# Substitutions in a nanobody against an Erythrobacteraceae DM2 domain

The surface covered by this nanobody is mostly helical, with hydrophobic side chains among small polar ones and a positively charged loop to one side. It belongs to a DM2 domain-containing protein from Erythrobacteraceae. All structures and outcomes here are computed, with effects judged from interface scores rather than experiments.

Target sequence: MAGKNNALQKPVNVSSELQAVIGVATATRAQVTSKVWEYIKANGLQDSKDKRQINPDAKLGAVVGKDQLSMFKMTAAVSKHLS

Starting nanobody: QVQLQESGGGLVQPGGSLRLSCAASGRTGSIFESSWFRQAPGKEREFVATAYWLVGITFYADSVQGRFTVSRDNAKNTVYLQMNSLKPEDTAVYYCAIGVINDDGDPYEYWGQGTQVTVSS

Co-folded model of the target and the binder:
Amino acid sequence: MAGKNNALQKPVNVSSELQAVIGVATATRAQVTSKVWEYIKANGLQDSKDKRQINPDAKLGAVVGKDQLSMFKMTAAVSKHLS
Amino acid sequence: QVQLQESGGGLVQPGGSLRLSCAASGRTGSIFESSWFRQAPGKEREFVATAYWLVGITFYADSVQGRFTVSRDNAKNTVYLQMNSLKPEDTAVYYCAIGVINDDGDPYEYWGQGTQVTVSS
């Protein structure tokens, strides 16, 4: 597929809300995913009973919404903050 | 479009092993997430395992921890579930799901049709 690895490795602009979470204004999609997961782990945001579910804090909630969500839905919400 | 085909199911004795395969075909993009779920008759579908390939994180349901392993072969666009020390309680239809990032950077989730695993003496 033309461009398959390029989408993950192409630099994208990060919204101001997502910058508050990951600390950078540009990154690749792979880097954004990694940095969001670092934030989740550092802030204890995984659900204690189902570690695939995320319970957002205020900062992450500005990007993905405040309700508990799955890792896929989190990735989809984060993608809306990349351009 | 992406299409997923599970295979490798079958009948196995307790204590046995099976390896399920989930082969992706079509315009697969970049696979960033792979998951396995299962559904026994009369029960709700339950989580089995997931891998986030970009960050090297895997999760397993408590009931399969230490017995099941997720892996992949990127050259074949295939994800695997190695199931060891199988128990009758593992009897179910097993489904794979993958999350892909397409050329436009948008994530999509695709599901297979399932493969039957029966653990019985």

Residues are numbered sequentially along each chain, without an antibody numbering scheme. Initially, the binder's CDR1 meets target Leu8, Phe72 and Thr75. CDR2 covers the target's helical stretch from Ala30 to Trp37, along with Met71 and the loop residues Lys51 and Arg52. CDR3 reaches target Leu8, Arg29 and the helix from Phe72 to Ser79. Each variant is made from the best design so far and compared with it.

## Y52K and Y108N

With Y52K and Y108N, predicted binding is greatly reduced. Binder Tyr52 in CDR2 originally rests on target Met71, while Tyr108 in CDR3 grazes target Phe72. The variant has no reliable docked position. Placing a charged lysine against methionine may be costly, although the two substitutions cannot be judged separately.

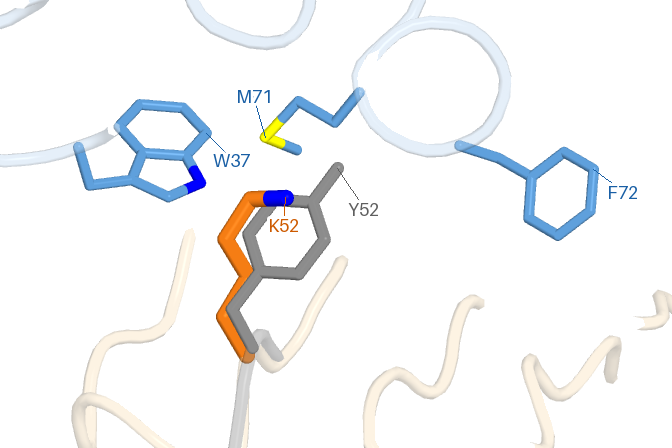
Y52K is laid onto the earlier design's pose near target Trp37, Met71 and Phe72, with the old side chain gray, the new one orange and target residues blue. Throughout, dashed lines are the polar contacts of just the one model drawn; only those that persist from model to model count as bonds in the text.

## E33D and D103S

The E33D, D103S variant is far inferior by the score. Binder Glu33 in CDR1 only brushes target Phe72, and Asp103 in CDR3 lies at the fringe of target Lys4 and Ala7. Such light contacts do not explain why the modelled binding mode becomes uncertain.

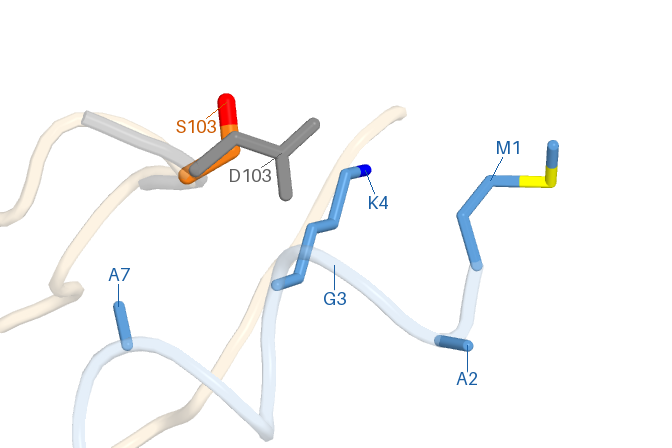
D103S is shown beside target Met1 through Lys4 and Ala7.

## F32N and Y52V

Combining F32N and Y52V leaves predicted binding essentially unchanged. In CDR1, binder Phe32 lies against target Phe72 and Thr75, whereas asparagine only skims Thr75. Binder Val52 meets target Trp37 instead of Met71. Elsewhere, binder Glu33 picks up target Met71, and Ser35 and Phe37 engage target Arg52, while several other contacts lapse. Gains and losses may cancel, and neither substitution is kept.

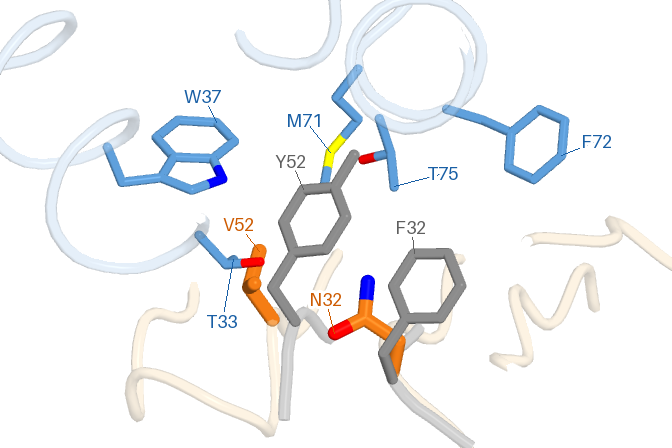
Y52V and F32N are shown with target Thr33, Trp37, Met71, Phe72 and Thr75.

## P107W and E109W

Introducing P107W and E109W gives a much poorer predicted binder. In CDR3, Pro107 fits against target Phe72, Ala76 and Ser79, and Glu109 also touches Phe72. With two tryptophans, no convincing complex emerges. Their large rings may not fit where the loop already lies close to the helix.

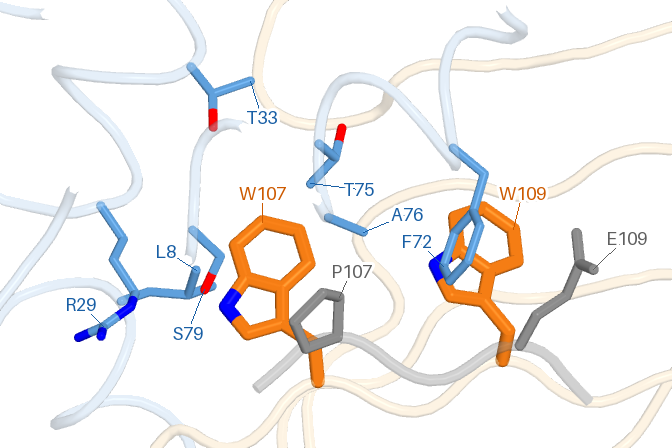
P107W and E109W are laid onto the earlier design's pose near target Phe72, Thr75, Ala76 and Ser79.

## D103P and G105L

The D103P, G105L variant underperforms badly in silico. Binder Asp103 has little contact, but the backbone of Gly105 hydrogen-bonds to target Arg29 and Ser79. The variant's placement is uncertain. Both substitutions restrict the backbone and could reshape this part of CDR3.

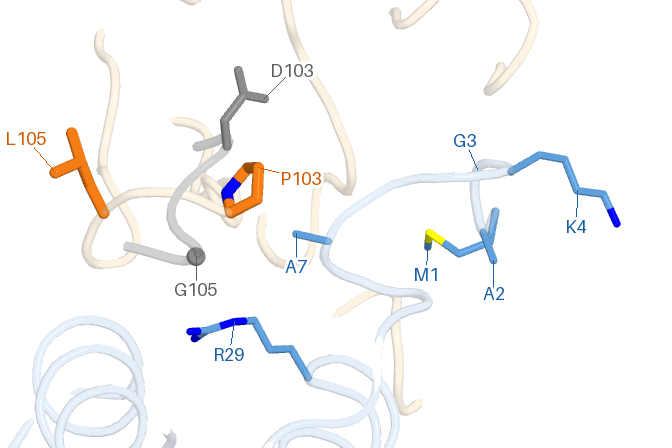
D103P and G105L are shown near target Lys4, Ala7 and Arg29.

## Y52N and Y108E

Predicted binding is reduced by Y52N with Y108E. The binder's rings beside target Met71 and Phe72 give way to polar groups, and the complex cannot be modelled with confidence. Asparagine and glutamate are plausibly poor partners for these hydrophobic neighbors.

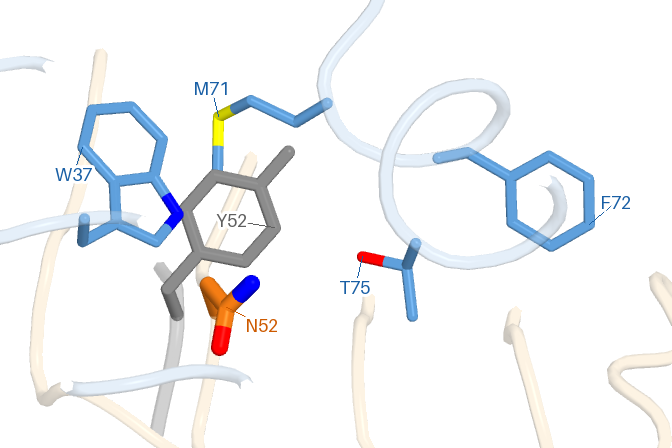
Y52N is shown among target Trp37, Met71, Phe72 and Thr75.

## Y52L and I101F

The variant carrying Y52L and I101F outperforms the starting design in silico. Binder Leu52 lies against target Trp37, where tyrosine met Met71. In CDR3, Phe101 keeps isoleucine's contact with target Leu8, reaches Thr75 and makes a backbone hydrogen bond to Asn5. Binder Glu33 and Phe37 also gain contacts, although Ile57 leaves target Trp37 and Gly105 loses its bond to target Ser79.

A flexible aliphatic chain may fit well against tryptophan, while the phenyl ring spans more surface than isoleucine. Both substitutions are carried forward in what is now the best design so far.

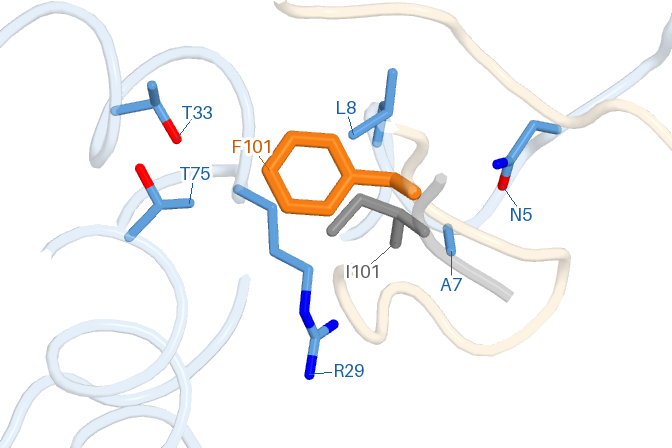
I101F is shown with target Asn5, Ala7, Leu8, Arg29, Thr33 and Thr75.

## F59V and Y108R

F59V with Y108R is inferior by the score. Binder Phe59 in CDR2 spans target Lys51 and Met71, but valine retains only Lys51, probably because it is too short. Binder Arg108, like the tyrosine before it, makes only glancing contact with target Phe72.

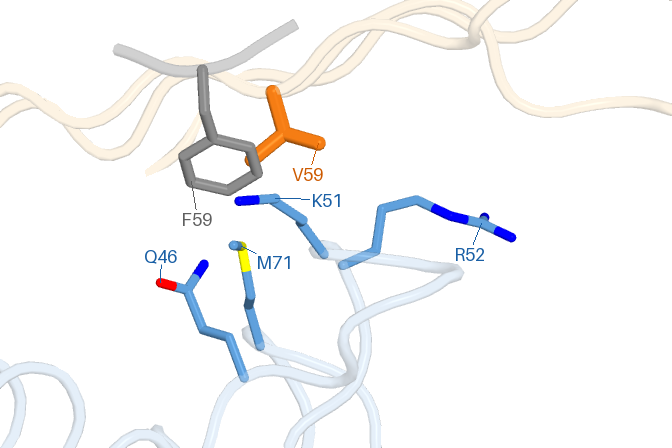
F59V is shown with target Gln46, Lys51, Arg52 and Met71.

## L54M and P107S

Together, L54M and P107S sharply reduce predicted binding. Binder Leu54 in CDR2 sits on target Ala30 and Thr33, and Pro107 lies along the target helix from Phe72 to Ser79. The variant yields no dependable arrangement. Serine lacks proline's rigidity and nonpolar surface, a possible cause, but methionine may also contribute.

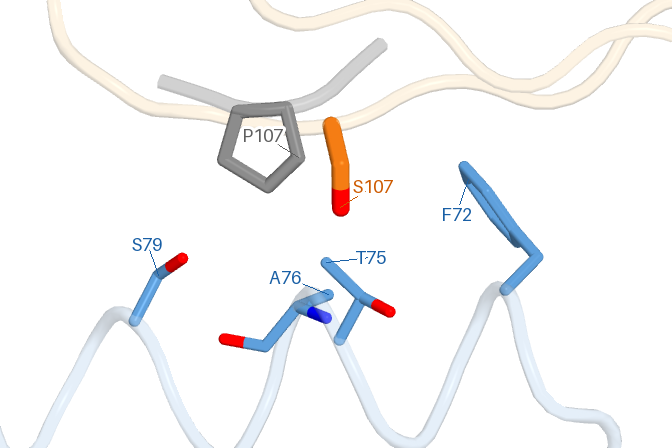
P107S is shown against target Phe72, Thr75, Ala76 and Ser79.

## G105D and Y108L

The G105D, Y108L variant is a far poorer predicted binder. Binder Gly105 hydrogen-bonds to target Arg29 through its backbone, while Tyr108 is peripheral to target Phe72. Aspartate might be expected to pair with the arginine, yet no trustworthy complex is obtained. A nearby opposite charge does not guarantee suitable geometry.

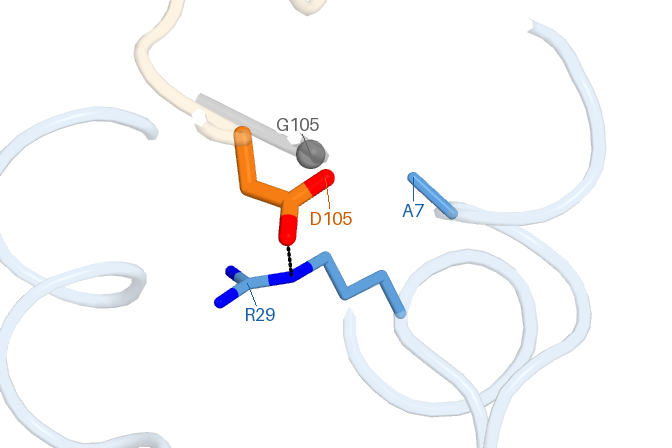
G105D is shown near target Ala7 and Arg29.

## I57V and F59P

With I57V and F59P, the design underperforms in silico. Binder residue 57 in CDR2 trades contact with target Lys41 for Trp37. Binder Pro59 still touches target Lys51 and Met71, so the contacts offer no clear explanation. Proline's smaller surface or its backbone constraint may be responsible.

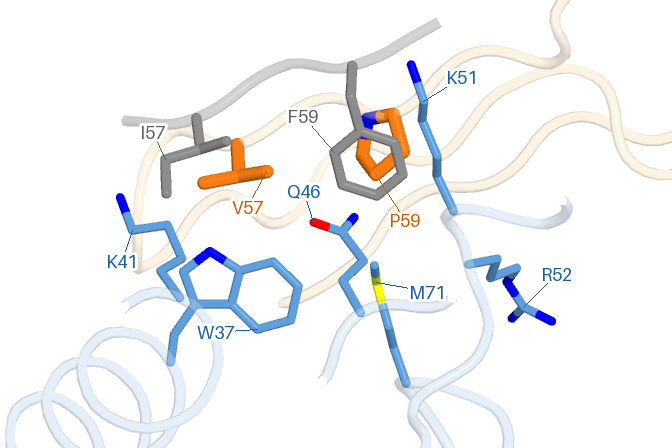
F59P and I57V are shown with target Trp37, Lys41, Lys51, Arg52 and Met71.

## S30I and I57T

Predicted binding is improved by S30I with I57T. Binder residue 30 in CDR1 stays against target Leu8, now with a hydrophobic side chain to match. Binder Thr57 hydrogen-bonds to target Lys41, which isoleucine could only lean against. The binder also gains a backbone hydrogen bond from Leu54 to target Ser34 and contact between Phe101 and target Thr33, while Glu33 leaves target Met71.

Each substitution suits its neighbor's chemistry, so either could account for the gain. The pair is retained in the best design so far.

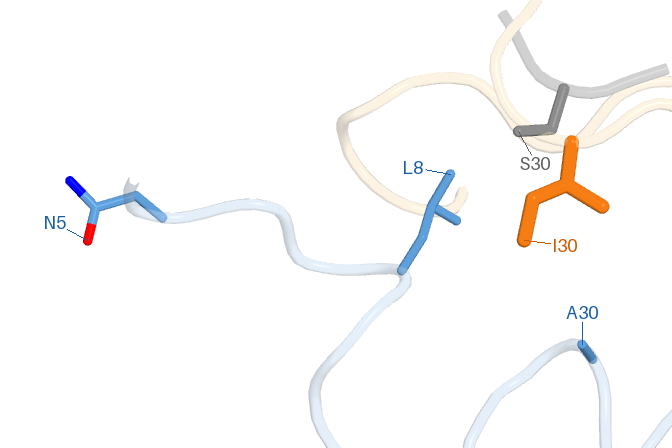
S30I is shown with target Asn5, Leu8 and Ala30.

## D103S and G105A

D103S and G105A make a poorer predicted binder. Binder residue 103 remains marginal, near target Ala7. Binder Ala105 touches target Arg29 without glycine's backbone hydrogen bond, and the recently gained contacts with target Ser34 and Thr33 disappear. A small adjustment in CDR3 may thus spread across the interface.

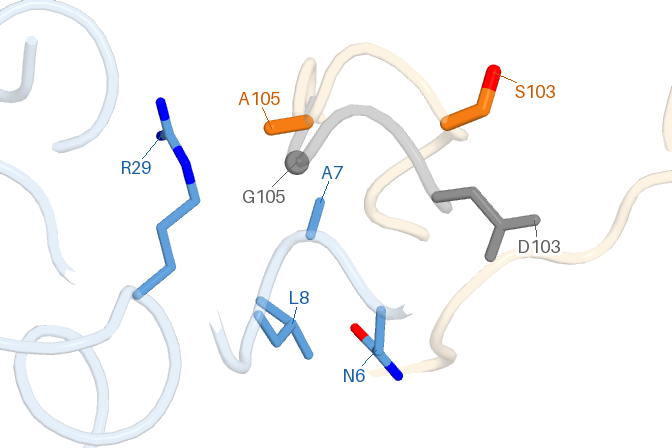
G105A and D103S are shown near target Asn6, Ala7, Leu8 and Arg29.

## V55I and N102T

The V55I, N102T variant is superior by the score. Binder Ile55 in CDR2 preserves valine's contacts with target Ser34 and Trp37 and extends to Glu38. Binder residue 102 in CDR3 scarcely meets target Leu8 in either form, and Leu54 loses its backbone bond to target Ser34. Isoleucine's extra carbon offers the more visible explanation, though its effect is not isolated. Both substitutions pass into the best design so far.

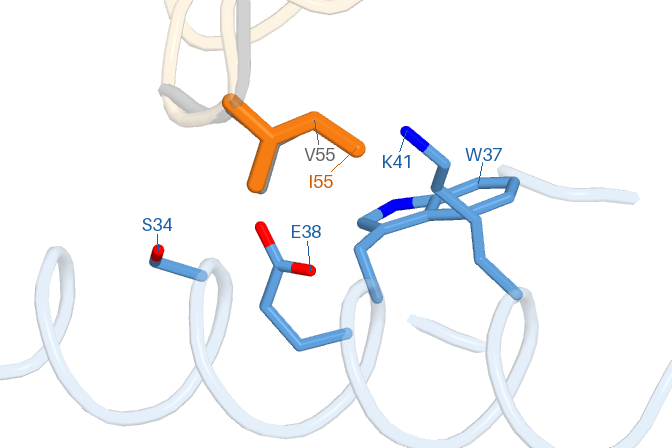
V55I is shown with target Ser34, Trp37, Glu38 and Lys41.

## F59L and D106T

F59L with D106T reduces predicted binding. Binder Phe59 now covers target Lys51, Arg52 and Met71, of which leucine keeps only Lys51. In CDR3, residue 106 loses its faint contact with target Ser79, and Phe101 withdraws from target Arg29 and Thr33. As with valine and proline, the result suggests that a broad ring serves position 59 better.

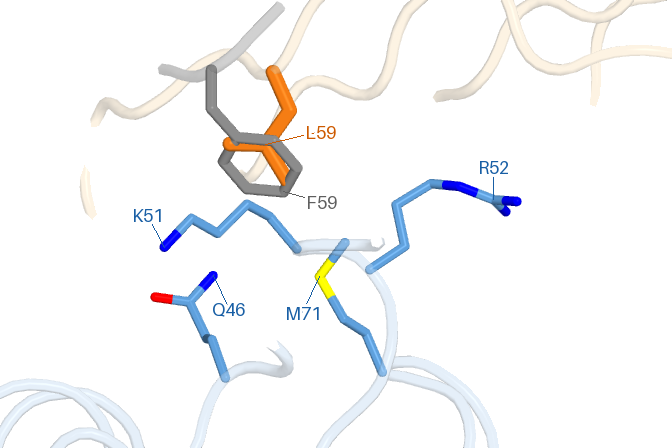
F59L is shown with target Gln46, Lys51, Arg52 and Met71.

## L54I and I55D

The design bearing L54I and I55D is inferior by the score. Binder residue 54 shifts from target Ala30 and Thr33 to Thr33 and Ser34. Binder Asp55 forms a salt bridge with target Lys41 but gives up isoleucine's packing on Ser34, Trp37 and Glu38. An exposed ion pair may be insufficient payment for that lost surface.

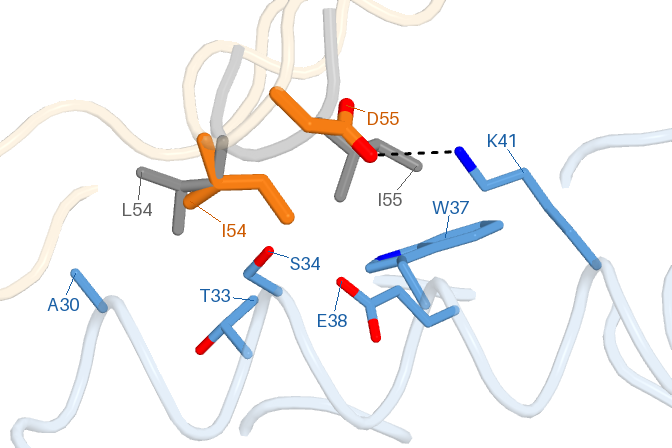
L54I and I55D are shown along the target helix from Ala30 to Lys41.

## D103E and G105P

With D103E and G105P, predicted binding is about the same. Binder Glu103 reaches target Asn5, while Pro105 loses glycine's hydrogen bond to target Arg29. The backbones of binder Thr102 and Asp104 bond to that arginine instead, and Asp106 forms a salt bridge with target Lys80. Glycine is therefore replaceable, perhaps because neighbors take over its role. Neither substitution is adopted.

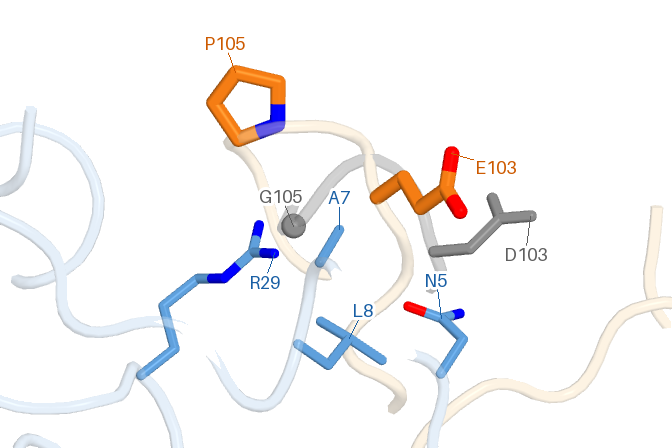
D103E and G105P are shown with target Asn5, Ala7, Leu8 and Arg29.

## S35I and I55V

S35I with I55V underperforms by a wide margin in silico. Binder residue 35 in CDR1 hardly touches target Met71 before or after. Restoring binder Val55 removes the contact with target Glu38, and Phe101 leaves target Thr33. These modest changes do not readily explain so large a drop. Since valine is tolerated in earlier designs, Ile35 may be disturbing the nanobody itself.

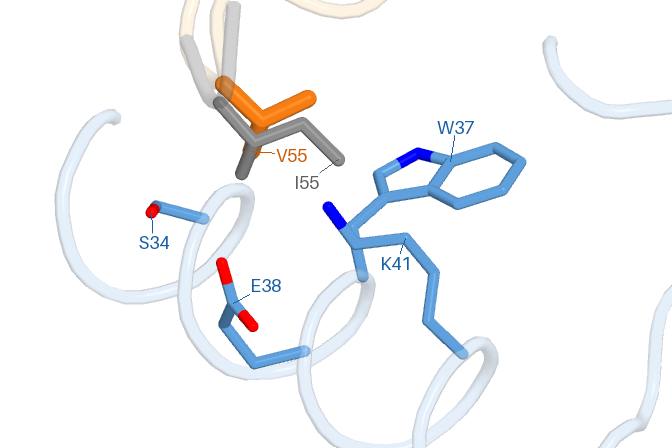
I55V is shown with target Ser34, Trp37, Glu38 and Lys41.

## F32L and L52F

Predicted binding is greatly reduced by F32L with L52F. Binder Leu32 abandons target Phe72 and only brushes Leu8 and Thr75. Binder Phe52 keeps target Met71 but loses Trp37. The nanobody shifts on the target, breaking contacts made by its Thr50 and Phe101 and forming others. Moving a ring from one position to another apparently disrupts the fit, even though both remain hydrophobic.

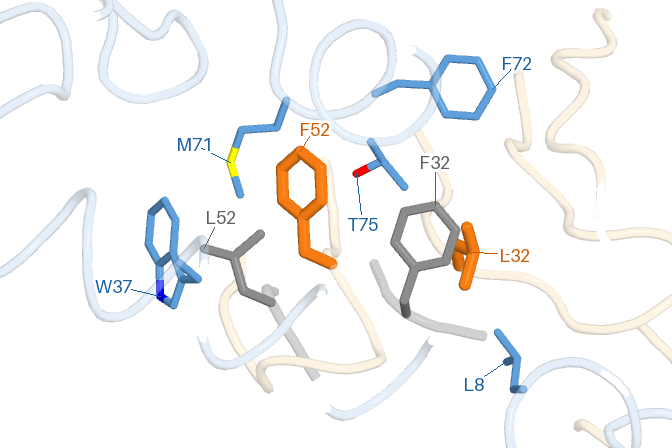
L52F and F32L are shown with target Leu8, Trp37, Met71, Phe72 and Thr75.

## The final design

The best design overall carries S30I, Y52L, V55I, I57T, I101F and N102T. It is far superior to the starting nanobody by the score, and its interface is predicted with confidence.

Final nanobody: QVQLQESGGGLVQPGGSLRLSCAASGRTGIIFESSWFRQAPGKEREFVATALWLIGTTFYADSVQGRFTVSRDNAKNTVYLQMNSLKPEDTAVYYCAIGVFTDDGDPYEYWGQGTQVTVSS

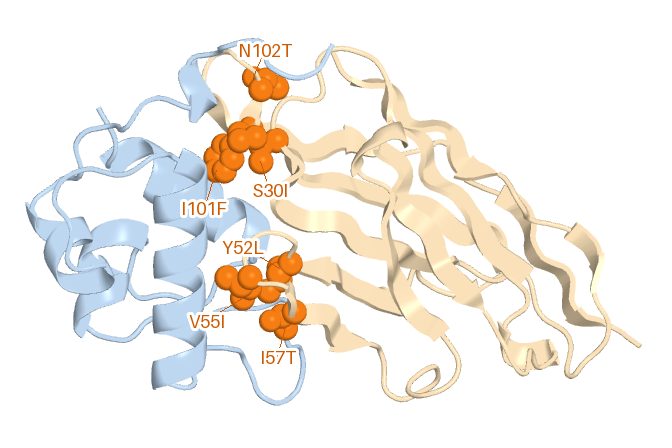
The final complex shows the target in pale blue, the binder in pale orange and side chains that differ from the start as orange spheres.

## What the target wants from a binder

The predictions favor closely fitted hydrophobic packing, with hydrogen bonds to the target's basic residues. These preferences are inferred from paired substitutions. In CDR2, they favor aliphatic side chains: Leu52 between target Trp37 and Met71, Leu54 on target Ala30 and Thr33, and Ile55 along target Ser34, Trp37 and Glu38. Binder Thr57 supplies a hydroxyl for target Lys41. An aromatic ring at binder position 59 covers target Lys51, Arg52 and Met71, with framework Phe37 and Phe47 also meeting Arg52.

Across the rest of the site, the models favor binder Ile30 against target Leu8, and Phe101 spanning target Leu8, Arg29, Thr33 and Thr75. Target Phe72 is covered by binder Phe32, Glu109 and the compact Pro107. Target Arg29 takes a backbone hydrogen bond from CDR3, supplied here by Gly105.

The predictions argue against lysine, asparagine or phenylalanine at binder position 52, smaller side chains at 59, replacing Pro107, and exchanging packing at 55 for a salt bridge. Leucine, aspartate and alanine at 105 all appear in poorer variants, whereas proline is tolerated alongside Glu103. Even lightly contacting positions such as 35 and 108 call for caution, since every variant altering them is predicted to bind less well.